Mutating a minibinder against an SDR family oxidoreductase

The target is an SDR family oxidoreductase from the Terrabacteria group.

Target sequence: MRRQWACELGPHGVRVVTLRTGGIPESMPDVTETAPFRQQMTDATLLGRPATLADVGRVAAFVVSDHARTLTSTQVNISCGALVD

Starting binder: HHHHHHLLSSGRGILPLDLDEDEEEVEKKLKHFTNKSLVKVFYEIAKDKLKEFKENPNKPKAKNPVIIQIIPDDDDDDDGGGEYEIILFVKN

Folding the sequences together gives this model.
């Protein structure tokens, strides 16, 4: 799907880039019931901390900028190492 | 080639990343997302960072609308998400 979109849209000047966030504990309800899951997301990272919503926003802004104009048909793993690819 | 499958119709919305978008139109588009509070946060942060890029003469500028689609992990619908794939369609 993603490669097919990039192939069809590329001639029209449209890039297709996916951000894979991994776990974002900040996006979950901050209550006792989710605490084990939020900790598990943190523990899965190689950098010792998960991505925040601000981290995602910063990468998204870079990806849509012309400094990233060569990026298409690809996934950018921003999970702090929680996702292995 | 076959037509792209309509992932945009799978209960996920489309929210252009456009600095001039009317707040009422943004709220309308947010209704199509399962996790609209989260999508709004991503959207606002991305807008703020994009504005910073445009105001800094040493940084690249992005002018065109960007479509954002957010897909939760397919196999974990009981946990309410927490992991995302964010698909950016960027017109240069």
């Amino acid at each position: 799907m993603r490669r097919q979109w990039a192939c069809e849209l590329g001639p029209h000047g449209v890039r297709v880039v996916t951000l894979r966030t991994g776990g974002i504990p900040e996006s979950m309800p901050d209550v006792t019931e989710t605490a084990p899951f939020r900790q598990q997301m943190t523990d899965a990272t190689l950098l010792g901390r998960p991505a925040t919503l601000a981290d995602v926003g910063r990468v998204a802004a870079f990806v849509v900028s012309d400094h990233a104009r060569t990026l298409t048909s690809t996934q950018v793993n921003i999970s702090c190492g929680a996702l292995v690819d | 080639h076959h037509h792209h499958h309509h992932l945009l119709s799978s209960g996920r919305g489309i929210l252009p990343l456009d600095l001039d978008e009317d707040e009422e139109e943004v709220e309308k588009k947010l209704k199509h997302f399962t996790n609209k509070s989260l999508v709004k946060v991503f959207y606002e942060i991305a807008k703020d960072k994009l504005k910073e890029f445009k105001e800094n003469p040493n940084k690249p500028k992005a002018k065109n609308p960007v479509i954002i689609q957010i897909i939760p992990d397919d196999d974990d619908d009981d946990d309410g998400g927490g992991e995302y794939e964010i698909i950016l369609f960027v017109k240069n």

All structures and binding effects here come from computation rather than measurement.

1. Is mutating the binder from I to H at position 86 and F to L at position 89 bad news for binding? Yes, predicted binding suffers. In the starting design, our first incumbent, both residues lie on the binder's third strand, which pairs with a target strand. I86 touches target T21, and F89 rests against target W5, L9 and V16. The mutant cannot be placed reliably. The more polar histidine, the smaller leucine or both could be responsible.

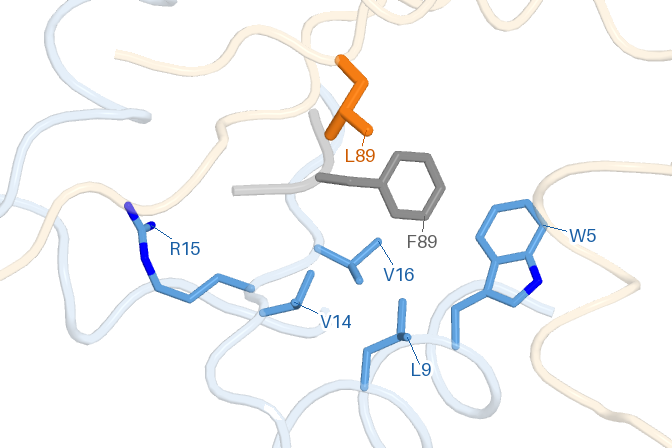
F to L at position 89, overlaid on the earlier pose near target W5, L9 and V16, with the old side chain gray, the new one orange and the target blue. Each close-up shows one of several predicted models, with close polar atoms joined by dashes; some don't hold up in repeat predictions, and the text doesn't count them.

2. Does V to E at position 90 make a better or a worse binder? A worse one, by prediction. V90 pairs its backbone with target R15 and nestles against R15 and V64. The mutant has no dependable pose, perhaps because a charged carboxylate is costly to bury beside valine.

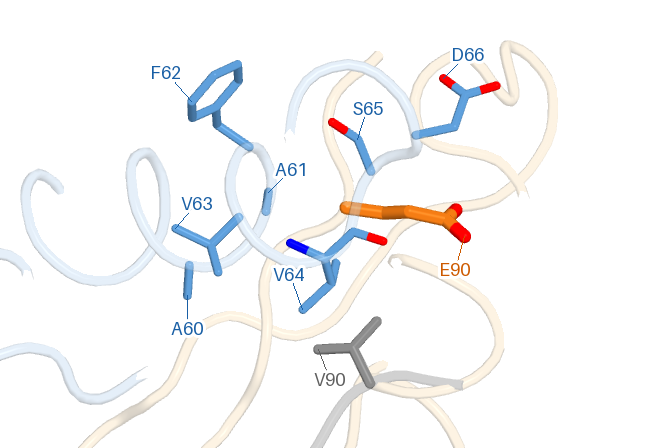
V to E at position 90, overlaid on the earlier pose near target V63, V64 and S65.

3. How would you rate P to V at position 60 with A to R at position 62? Most likely neutral for predicted binding. In this binder loop, V60 keeps proline's contact with target D66 but loses H67, while R62 only grazes target V64, which alanine did not steadily reach. Neither mutation is kept.

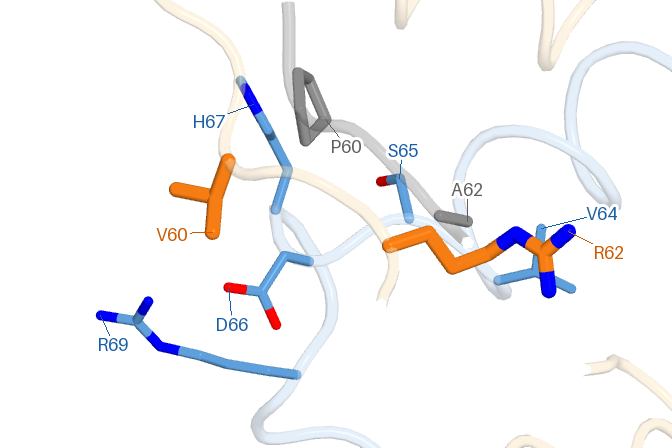
P to V at position 60 and A to R at position 62, with target V64, D66 and H67.

4. Does K to L at position 29 make the association less stable? No, modelled stability is about the same. Neither side chain on the binder's first helix makes lasting contact with the target, so the added hydrophobic surface has no evident partner. The incumbent stays.

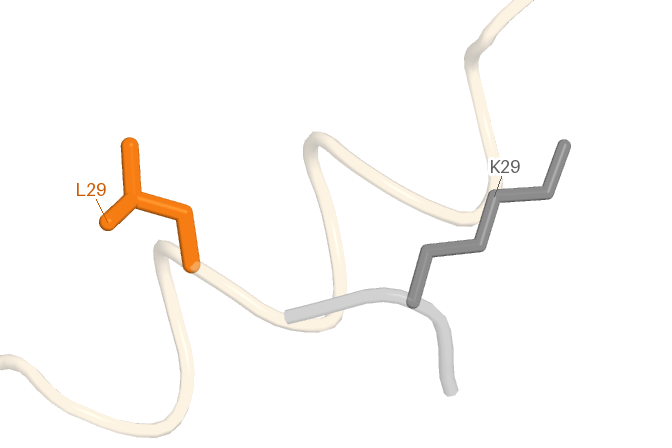
K to L at position 29, with the old binder overlaid on the new pose and no target residue near enough to draw.

5. Is D to N at position 48 with G to E at position 80 bad news? No, good news: predicted binding rises. On the binder's second helix, N48 lies against target G57 and R58, where aspartate had no stable contact. Loop residue E80 newly brushes target M28. The helix's contacts also shift, with E44 meeting target L53 and I45 meeting V56 as F42 lets go. Neither mutation can take sole credit, and this mutant becomes the incumbent.

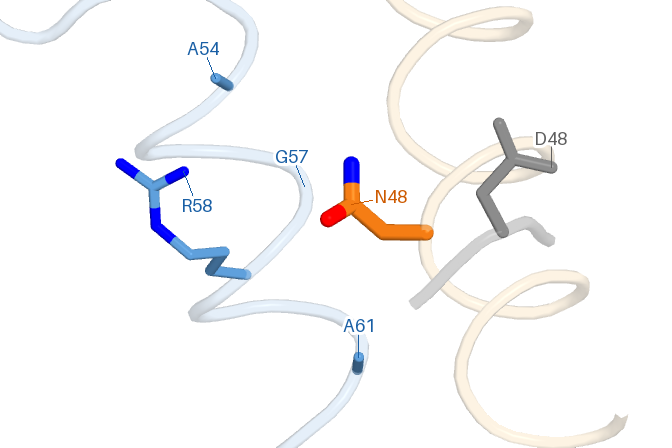
D to N at position 48, with target A54, G57, R58 and A61.

6. Does K to L at position 49 with K to Q at position 91 make a better or a worse binder? A far better one, as computed. The incumbent's K49 has no lasting partner, whereas leucine settles against A60, A61 and V64 on a target helix, and binder F53 joins it at V64. Q91 retains the contact with target V14 and hydrogen-bonds to the H12 backbone, as lysine did in the starting design. Covering the nonpolar patch is a plausible source of the gain, though the mutations are not separated. Both enter the incumbent.

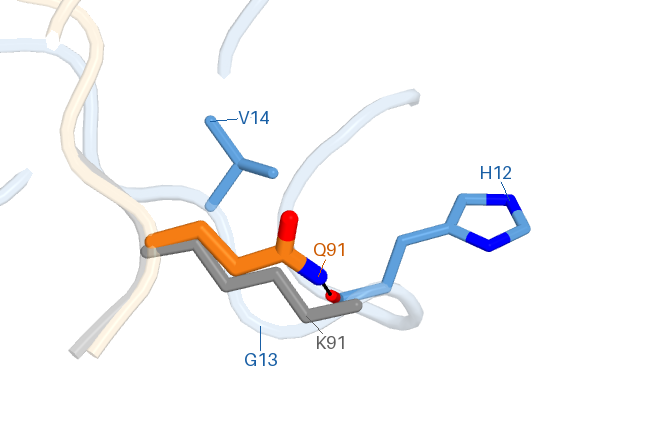
K to Q at position 91, with target H12, G13 and V14.

7. How does V to A at position 41 rate? Neutral, the prediction suggests. Valine on the second helix leans on target L53, which the shorter alanine only skims. That contact seems dispensable, or is offset by small shifts elsewhere. The incumbent keeps V41.

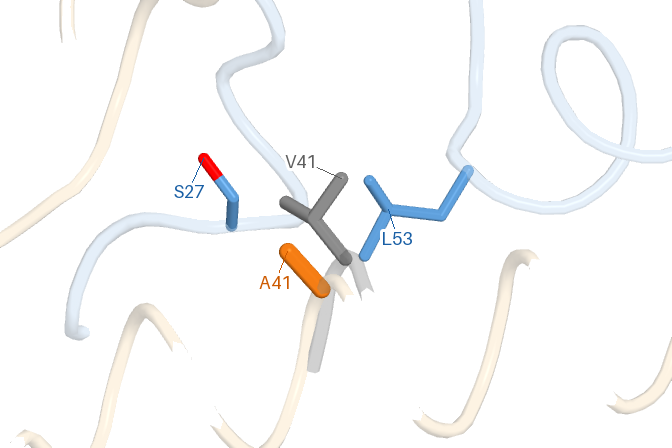
V to A at position 41, with target S27 and L53.

8. Does K to L at position 59 destabilize the association? No, it is predicted to become more stable. The loop lysine has no steady partner, but leucine reaches target A61 and S65. Binder P60 also gains a backbone hydrogen bond with target D66, and E52 meets target R58. Leucine probably extends the nonpolar cover over the target helix. This mutant is the new incumbent.

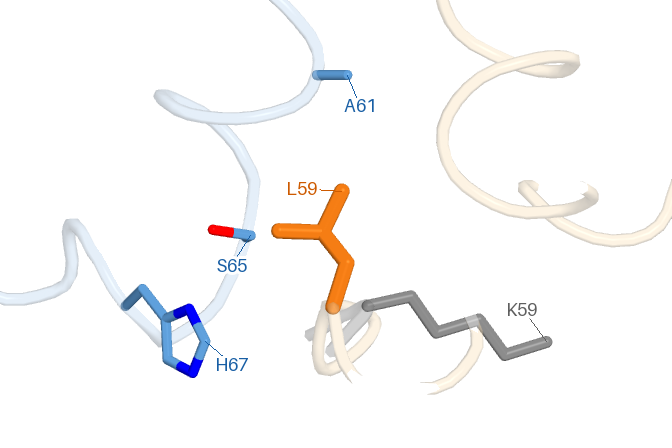
K to L at position 59, with the old binder overlaid on the new pose near target A61, S65 and H67.

9. Is L to V at position 49 with I to V at position 86 bad news? No, the predicted effect is neutral. V49 still covers target A60 and A61 and adds G57. V86 gives up side-chain contacts with target L19 and T21 but preserves the backbone bond to L19. Smaller aliphatic residues appear adequate, though neither is adopted.

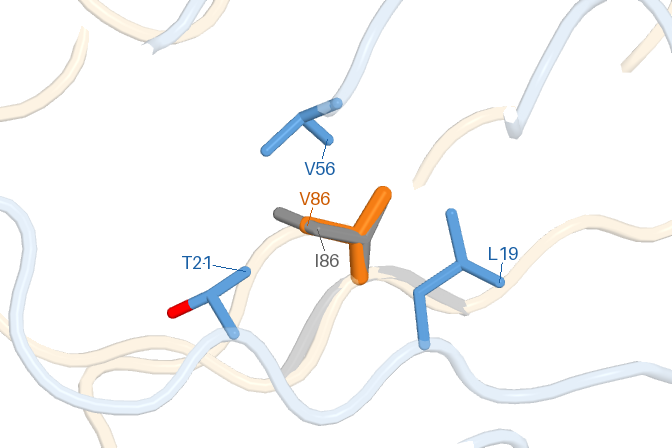
I to V at position 86, with target L19, T21 and V56.

10. Does E to P at position 80 with L to Q at position 88 improve or worsen the binder? It worsens predicted binding. L88 pairs its backbone with target V17 and sits among target L19, A60, V63 and V64, while E80 lightly touches target S27, M28 and P29. The mutant docks differently, and neither new residue holds a contact. A polar amide plausibly suits leucine's hydrophobic site poorly, but proline may contribute.

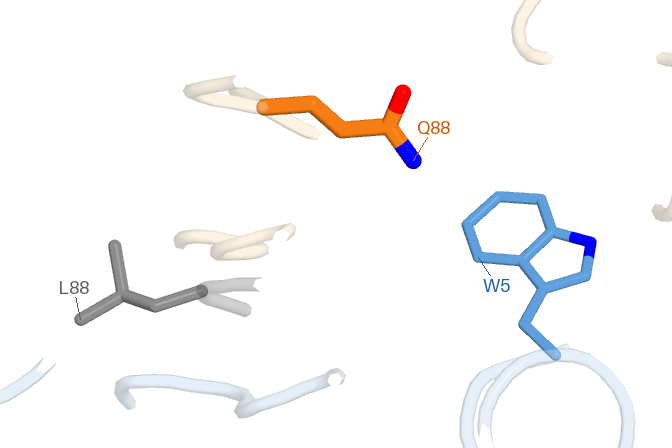
L to Q at position 88, with the old binder overlaid on the new pose near target W5.

11. How would you rate L to F at position 49 with I to L at position 87? Most likely harmful to predicted binding. F49 keeps target A60 and A61 and adds G57 and V64, while binder N48 loses G57. L87 touches target T18 instead of R2. These contacts do not clearly explain the decline. The ring may be too bulky, or leucine may suit the strand less than beta-branched isoleucine.

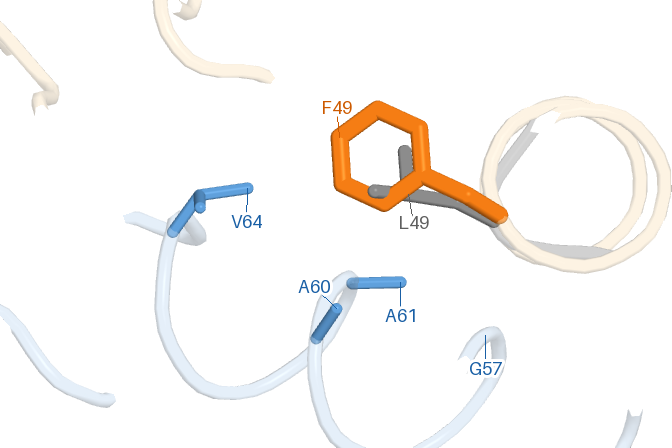
L to F at position 49, with target G57, A60, A61 and V64.

12. Does D to N at position 76 with E to Q at position 80 make the association less stable? No, computed stability is much the same. Position 76 has no steady target contact either way, and Q80 skims target M28 and P29 much as glutamate does. These loop charges seem unimportant, and the incumbent stands.

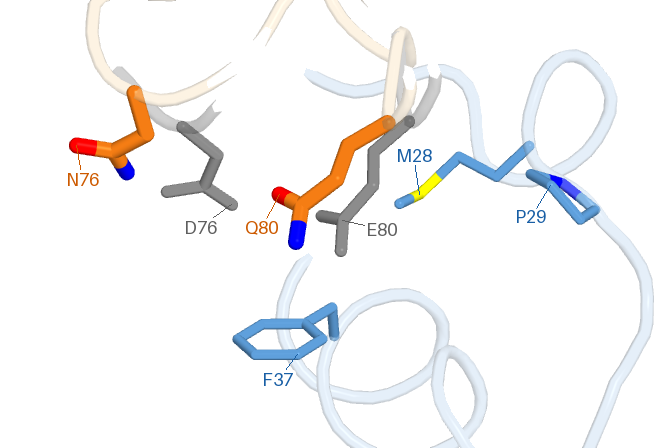
D to N at position 76 and E to Q at position 80, with target M28, P29 and F37.

13. Is L to Q at position 88 with N to I at position 92 bad news? Yes, modelled binding suffers. The binder moves to another pose, losing L88's hydrophobic contacts and the hydrogen bonds from N92 to target R15 and the V64 backbone. Q88 is shared with mutant 10, which makes it the likelier cause, although it is never tested alone.

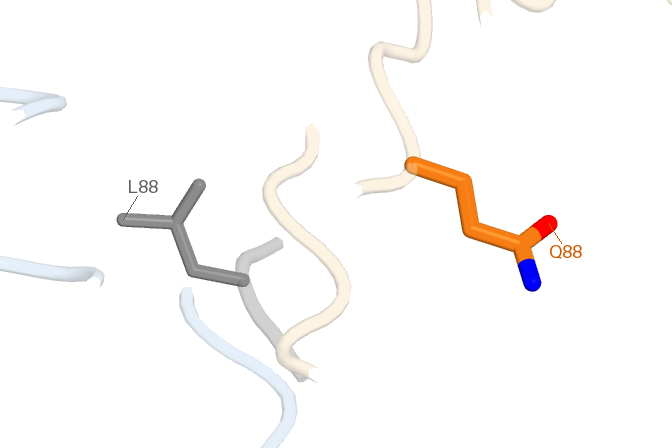
L to Q at position 88, with the old binder overlaid on the new pose and no target residue close enough to show.

14. Does G to M at position 82 make a better or a worse binder? Neither; predicted binding stays comparable. Methionine keeps this loop's backbone bond with target I24 and reaches target M28 and M41, but glycine's bond to target S27 disappears. Gain and loss may cancel, and glycine stays.

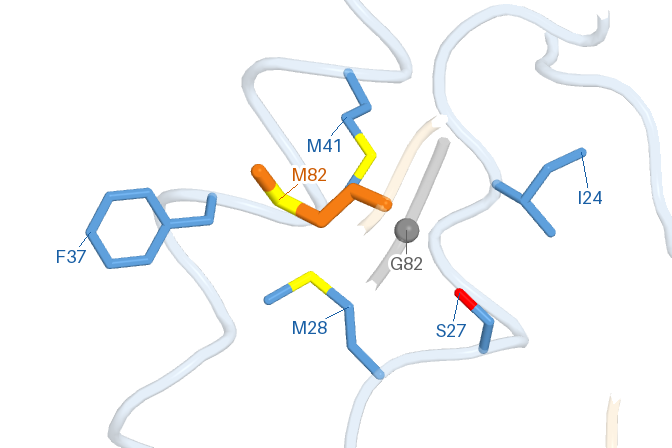
G to M at position 82, with target I24, S27, M28 and M41.

15. How does I to L at position 86 with N to S at position 92 rate? Probably neutral for predicted binding. L86 holds target L19 through backbone and side chain but releases T21. S92 forfeits asparagine's hydrogen bonds and merely brushes target G13, so those terminal bonds look optional. The incumbent is unchanged.

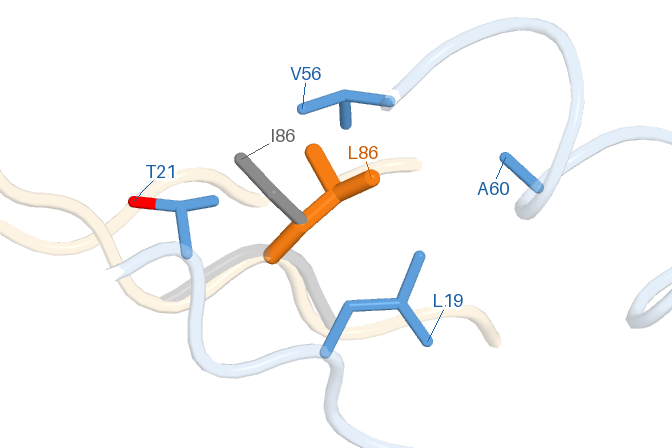
I to L at position 86, with target L19, T21, V56 and A60.

16. Does L to K at position 49 with Q to D at position 91 destabilize the association? Yes, predicted stability falls sharply, and no reliable pose emerges. Lysine replaces the leucine covering target A60 and A61 with a charge near target R58. Aspartate, normally unable to donate a side-chain hydrogen bond, replaces the glutamine bonded to the target's H12 backbone. Earlier designs hold a pose with K49, so D91 may well share the blame.

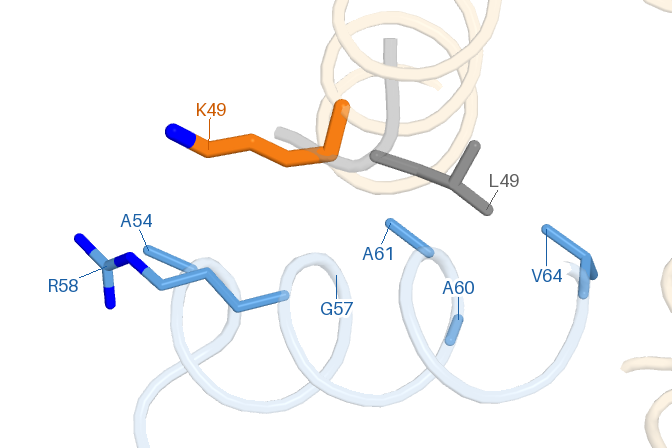
L to K at position 49, with target R58, A60, A61 and V64.

17. Is E to A at position 52 with N to D at position 92 bad news? No, predicted binding is about level. A52 loses target R58 and only grazes A61. D92 trades asparagine's hydrogen bonds for a backbone bond with target G13 and sits near the like-charged target D66, while binder Q91 loses its bond to H12. These peripheral contacts appear negotiable, and the incumbent remains.

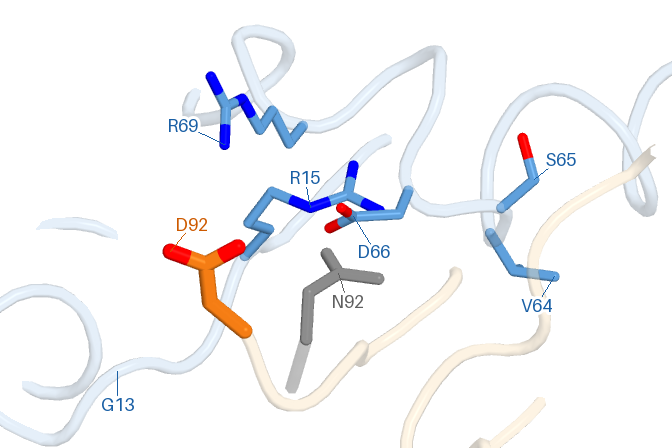
N to D at position 92, with target G13, R15, V64 and D66.

The best design is mutant 8, predicted to bind far better than the start. It carries D to N at position 48, K to L at positions 49 and 59, G to E at position 80 and K to Q at position 91.

Final binder: HHHHHHLLSSGRGILPLDLDEDEEEVEKKLKHFTNKSLVKVFYEIAKNLLKEFKENPNLPKAKNPVIIQIIPDDDDDDDEGGEYEIILFVQN

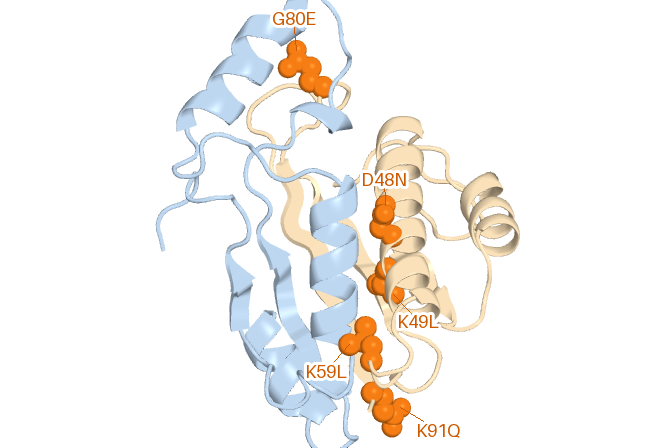
The final complex, with the target pale blue, the binder pale orange and side chains that differ from the start as orange spheres.

The predictions favor a binder strand whose positions 84, 86, 88 and 90 pair with target T21, L19, V17 and R15. Its side chains should be largely nonpolar: I, V or L at 86, leucine at 88, valine at 90, and phenylalanine at 89 against target W5, L9 and V16. They also favor covering the target helix around A60 and A61 with leucine or valine at binder position 49 and leucine at 59, accompanied by neutral amides at 48 and 91. Binder positions 29, 41, 52, 76, 82 and 92 look more forgiving.

The predictions argue against glutamate at binder position 90 and, with less certainty, glutamine at 88. They also disfavor the pairs H86 with L89, F49 with L87, and K49 with D91, although the individual effects within each pair remain unresolved.